The target is a DUF305 domain-containing protein from Verrucomicrobiae. Its binding site combines a largely hydrophobic helix near the N terminus with a patch of helices and loops where two tryptophans lie among charged side chains.

Target sequence: MKTTSSTKTLLLAVVAVATACSTSCAQQRGGPGMPAEAREQIHALFDGHDKIHRDLKLTADGYTALTESDDPKMATALKKHVGQMQERLASGLSVRRWDPAFAEYCDHYSEMEHQFTTTDKGVRMTVKGRTANAAKIAQNHAKVVSAFAAHGWSEHDKKHDTVTR

The starting design is a minibinder of 70 residues with three helices: SDADLTPEERELLRIIERMSAALPDPIFELLEGIAAATGDPAVTEFVEMFDRVEARVMRRRAERRGERRQ

All structures and outcomes here are computed, so any effect on binding is at best a reasonable guess and never a measurement. Each trial alters the best binder so far, called the parent, and is compared with it.

## Trial 1: position 58

What follows from substituting M to H at position 58, in the binder's third helix?

Prediction: The variant is far inferior by the score, and the parent stays. Binder M58 rests against target H43, W153 and H156, whereas the histidine version cannot be placed reliably on the target. A flexible, nonpolar methionine probably fits among these rings better than a rigid, polar histidine.

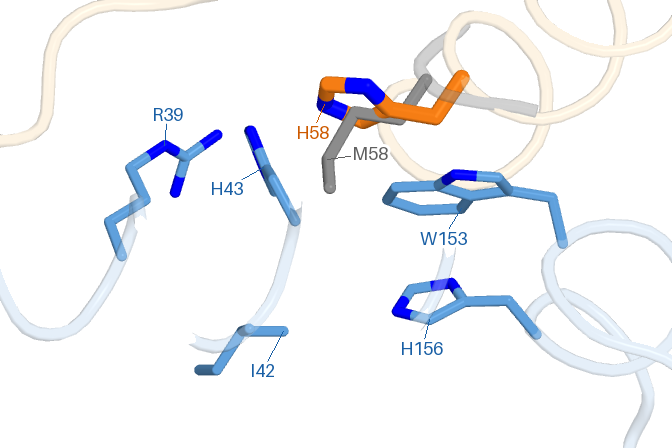
M to H at position 58 is shown with the old side chain in gray, the new one in orange and target residues, including H43, W153 and H156, in blue. Throughout, dashed lines are the polar contacts of just the one model drawn; the text follows the consensus of the predictions, so the two can differ.

## Trial 2: position 62

How does A to H at position 62, a turn farther along the third helix, compare?

Prediction: The two designs are about level by the score, so alanine is kept. Both side chains touch target W153. The position seems to have room for a ring but gains nothing evident from it.

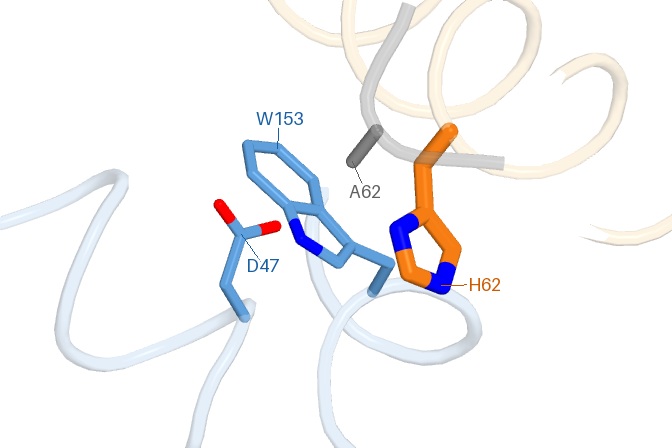
A to H at position 62 appears with target D47 and W153.

## Trial 3: position 51

What is the effect of D to L at position 51, in the third helix?

Prediction: By the score, this substitution is far inferior, and it is dropped. Binder D51 lies against target W98 and forms a hydrogen bond with it. With leucine, no trustworthy complex emerges. Leucine is similar in shape but its side chain cannot form hydrogen bonds, which suggests that polar chemistry matters here.

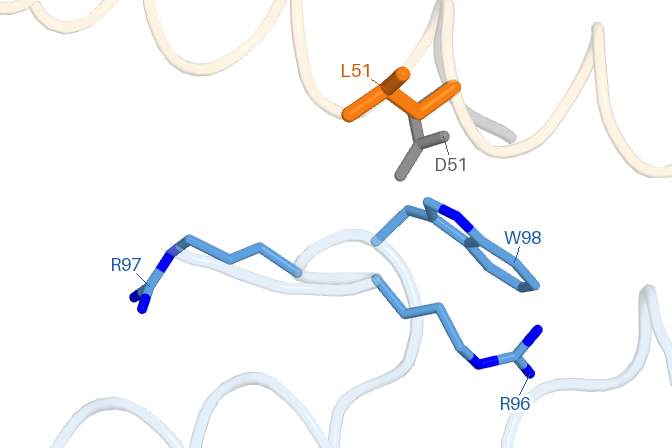
D to L at position 51 is overlaid on the parent's pose beside target R96, R97 and W98.

## Trial 4: position 55

Where does A to T at position 55, also in the third helix, leave the design?

Prediction: It ends up far inferior by the score, and alanine stays. Binder A55 sits against target W98 and D157 and has a backbone hydrogen bond with target H156. The threonine variant has no dependable placement, perhaps because its branched side chain crowds this spot or suits a helix less well.

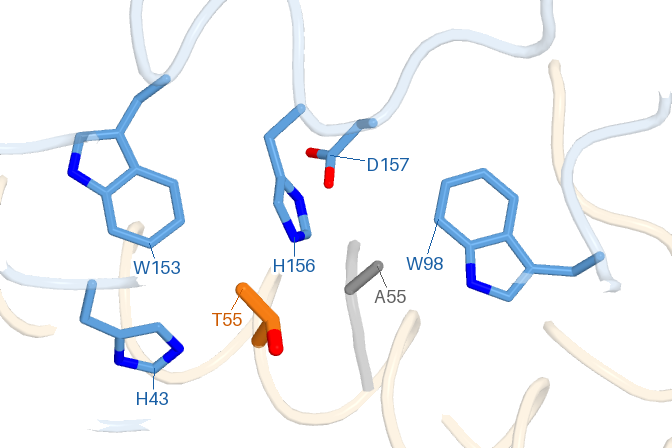
A to T at position 55 is drawn among target residues including W98, H156 and D157.

## Trial 5: position 26

How does the binder fare with P to I at position 26, early in its second helix?

Prediction: The variant is superior by the score and becomes the parent. Neither residue makes a consistent contact with the target at this stage, and neighboring binder I27 loses its contact with target A18, so the contacts do not explain the gain. Removing proline may relax a constraint on the backbone.

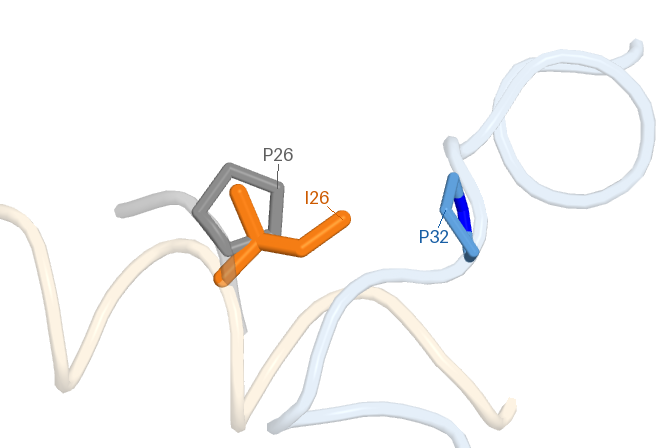
P to I at position 26 is shown with target P32.

## Trial 6: positions 45 and 46

What happens when E to L at position 45 accompanies F to Y at position 46, both in the third helix?

Prediction: The pair is far inferior by the score and is set aside. In the parent, E45 forms a salt bridge with target K8, and F46 nestles against target L11, L12 and V15. The variant's placement is uncertain. Losing the charge pair or adding a hydroxyl to a hydrophobic contact could be costly, but this trial cannot separate them.

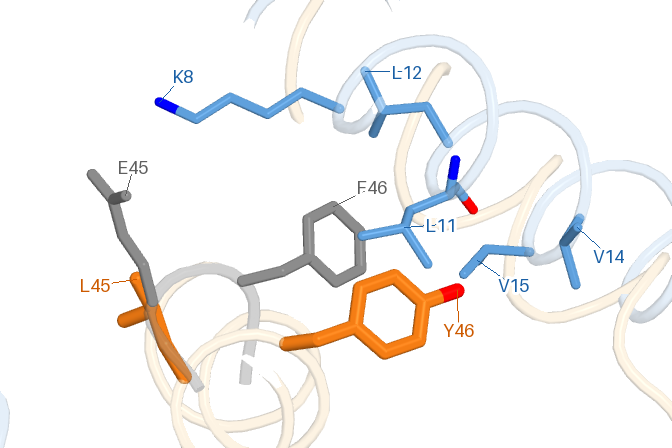
F to Y at position 46 and E to L at position 45 are overlaid on the parent's pose near target K8, L11, L12 and V15.

## Trial 7: position 51

What does D to Q at position 51 do?

Prediction: Glutamine is inferior by the score, so aspartate remains. Binder Q51 still touches target W98 but lacks the hydrogen bond. Elsewhere, binder E48 gains contact with W98, while binder A21 loses a backbone hydrogen bond with target R39 and binder F50 leaves target V15. A longer, neutral side chain appears to be an incomplete replacement for aspartate, even though it is polar.

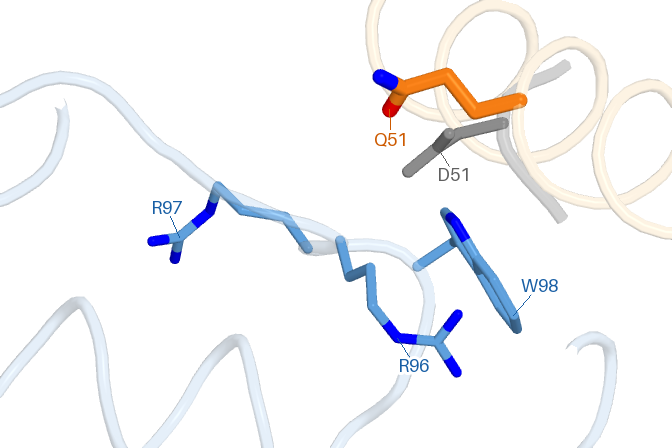
D to Q at position 51 appears beside target R96, R97 and W98.

## Trial 8: positions 51 and 58

How do D to V at position 51 and M to W at position 58 perform together?

Prediction: They are far inferior by the score, and neither is kept. The parent's D51 hydrogen-bonds to target W98, and its M58 touches target W153 and H156. The variant yields no reliable complex. Valine removes the polar group and tryptophan adds considerable bulk, so either or both could be responsible.

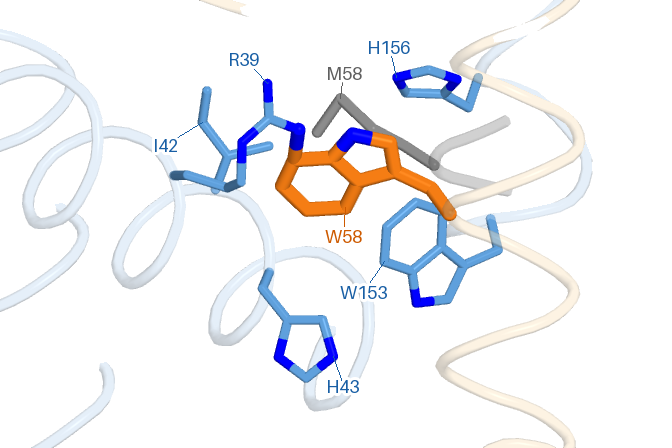
M to W at position 58 is drawn with target residues including H43, W153 and H156.

## Trial 9: position 56

What comes of R to H at position 56, in the third helix?

Prediction: The result is far inferior by the score, leaving the parent in place. Binder R56 forms a salt bridge with target D157, and with histidine the binder's position becomes uncertain. Being shorter and mostly uncharged, histidine probably cannot maintain that pairing.

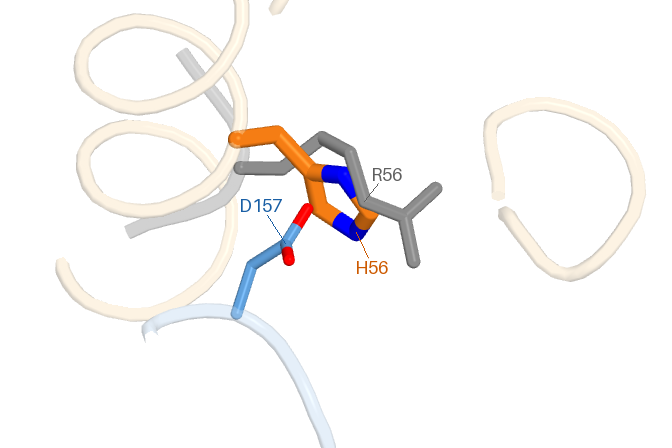
R to H at position 56 is shown with target D157.

## Trial 10: positions 45 and 52

How does the design respond to E to F at position 45 plus R to L at position 52?

Prediction: It is far inferior by the score, and both substitutions are discarded. Binder E45 pairs with target K8, while binder R52 lies against target W98 and K159. Leucine would remove the like charges at R52 and K159, yet no credible arrangement is found for the variant. The loss cannot be assigned to either substitution alone.

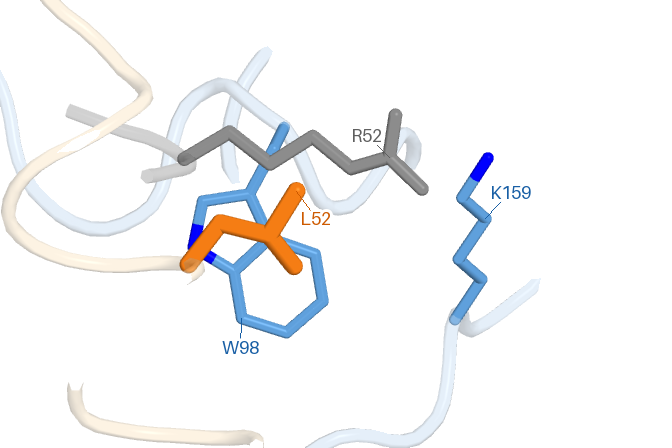
R to L at position 52 appears with target W98 and K159.

## Trial 11: position 51

How does an aromatic substitution, D to Y at position 51, compare with the parent?

Prediction: Tyrosine is far inferior by the score and is not retained. The parent's hydrogen bond to target W98 gives way to a complex too uncertain to interpret. With leucine, glutamine and tyrosine each falling short, the likely preference is for a short, negatively charged side chain beside W98 and the nearby target arginines.

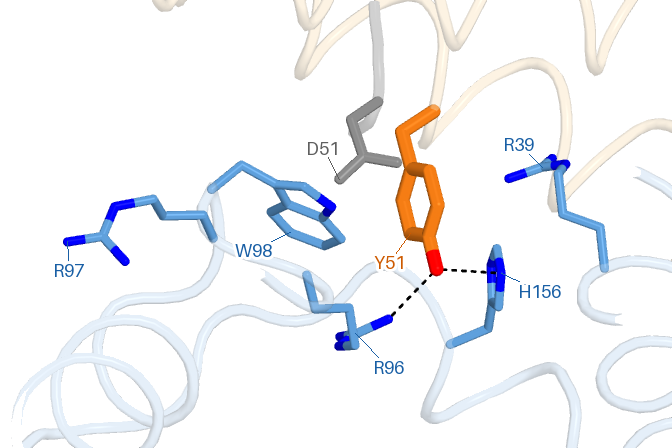
D to Y at position 51 is drawn with target R39, R96, R97, W98 and H156.

## Trial 12: positions 50 and 59

What results from F to T at position 50 with R to H at position 59, both in the third helix?

Prediction: By the score, the combination is far inferior, so the parent stands. Binder F50 touches target V15, and binder R59 lies along target W153 and S154 while forming a salt bridge with D157. The variant cannot be positioned with confidence. It puts both a hydrophobic contact and a charge pair at risk, and their separate costs are unknown.

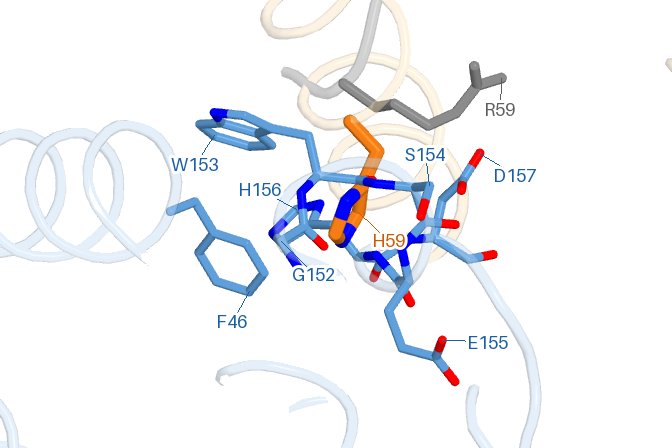
R to H at position 59 is overlaid on the parent's pose among target residues including W153, S154 and D157.

## Trial 13: positions 18 and 46

What is the outcome of R to G at position 18, in the first helix, together with F to Y at position 46?

Prediction: This pair is superior by the score, and both pass into the new parent. Binder R18 only grazes target T19, and G18 has no consistent contact. Where F46 meets target L11, L12 and V15, Y46 meets T7 and L11, a more polar setting that may suit its hydroxyl.

The binder also shifts. Its L12, I15 and M19 lose contact with target L12, A16 and T19, respectively. Binder L23 now reaches target A18, and binder D25 touches target A36 while coming near the like-charged E40. The gain may reflect this rearrangement, and neither substitution can be credited alone.

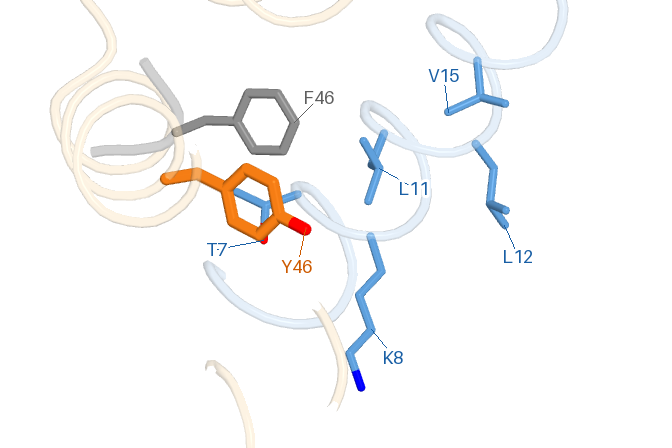
F to Y at position 46 is shown with target T7, K8, L11, L12 and V15.

## Trial 14: position 48

Where does E to Y at position 48, in the third helix, rank?

Prediction: It is roughly equal by the score, and glutamate stays. Binder E48 forms a salt bridge with target R97, whereas Y48 touches target W98 and K159 and hydrogen-bonds to the backbone of D157. Binder D51 switches its hydrogen bond from target W98 to H156. Among other changes, a salt bridge appears between binder E45 and target K159 as one between binder E32 and target R88 disappears. The gains and losses seem to cancel.

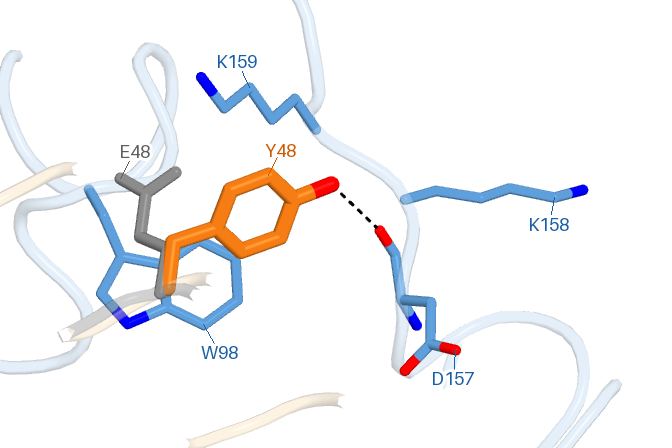
E to Y at position 48 appears with target W98, D157, K158 and K159, with the parent overlaid on the new pose.

## Trial 15: position 25

What follows from D to E at position 25, in the second helix?

Prediction: The variant is far inferior by the score and is dropped. Binder D25 touches target A36 and forms a salt bridge with R39, close to the negative E40. Glutamate keeps the charge, yet gives no dependable complex. Its extra length may spoil the pairing with R39 or bring the charge nearer E40.

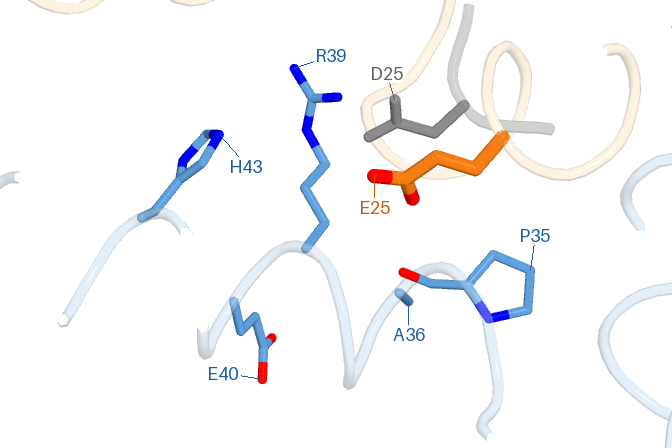
D to E at position 25 is drawn with target residues including A36, R39 and E40.

## Trial 16: position 45

How does E to L at position 45 fare as a single substitution?

Prediction: Leucine is superior by the score and is carried forward. In this parent, E45 no longer has a regular partner on the target, whereas L45 rests against the nonpolar target M1. Binder E29 also gains a salt bridge with target R29.

L45 and Y46 together are far inferior in trial 6, where the binder differs only in having arginine at position 18. Their value therefore appears to depend on G18, possibly through the shifted pose.

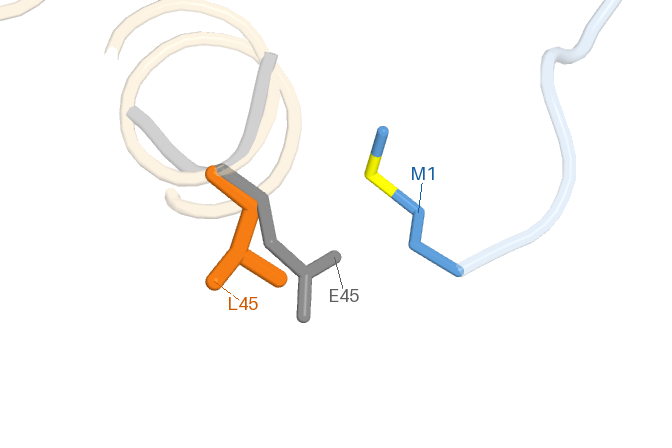
E to L at position 45 is shown with target M1.

## Trial 17: position 49

What does M to N at position 49, in the third helix, do?

Prediction: Asparagine is far inferior by the score, so methionine remains. Binder M49 touches target M1, and the variant has no reliable placement. A shorter, polar side chain probably gives up that hydrophobic contact and may also weaken the helix.

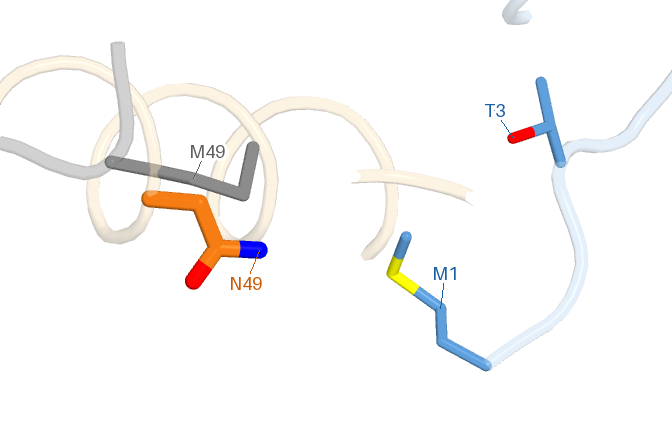
M to N at position 49 appears with target M1 and T3.

## The resulting design

The best design comes from trial 16 and is far superior to the start by the score, with a confidently predicted interface. It carries R to G at position 18, P to I at position 26, E to L at position 45 and F to Y at position 46.

Final sequence: SDADLTPEERELLRIIEGMSAALPDIIFELLEGIAAATGDPAVTLYVEMFDRVEARVMRRRAERRGERRQ

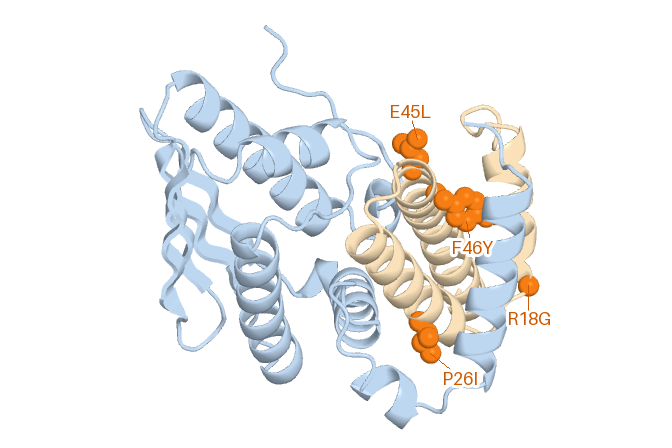
The final complex is shown with the target in pale blue, the binder in pale orange and the side chains that differ from the start as orange spheres.

## What the target favors

The predictions favor a third helix that keeps its original fit around target W98, W153 and D157. That means a short acid at binder position 51, a small alanine at 55, a long positive side chain at 56 and a flexible, nonpolar one at 58. Binder R52 and R59 also line this patch, although they are tested only in paired substitutions. Histidine at 62 and tyrosine at 48 are tolerated without benefit.

In the second helix, the predictions favor aspartate at 25, paired with target R39, and isoleucine over proline at 26. In the final model, binder L23, I26, I27, L30, L31 and I34 cover target L10, V14, V15 and A18, while binder E29 and E32 pair with target R29 and R88. Most of these contacts are not tested individually. Near the target's N terminus, the favored arrangement has nonpolar side chains at binder positions 45 and 49 against target M1, and tyrosine at 46 against target T7 and L11, in a binder with glycine at 18.

The predictions argue against replacing binder D51 with a neutral or bulky residue, lengthening D25, branching at 55, placing histidine at 56 or 58, putting a short polar residue at 49, or combining L45 and Y46 while keeping R18.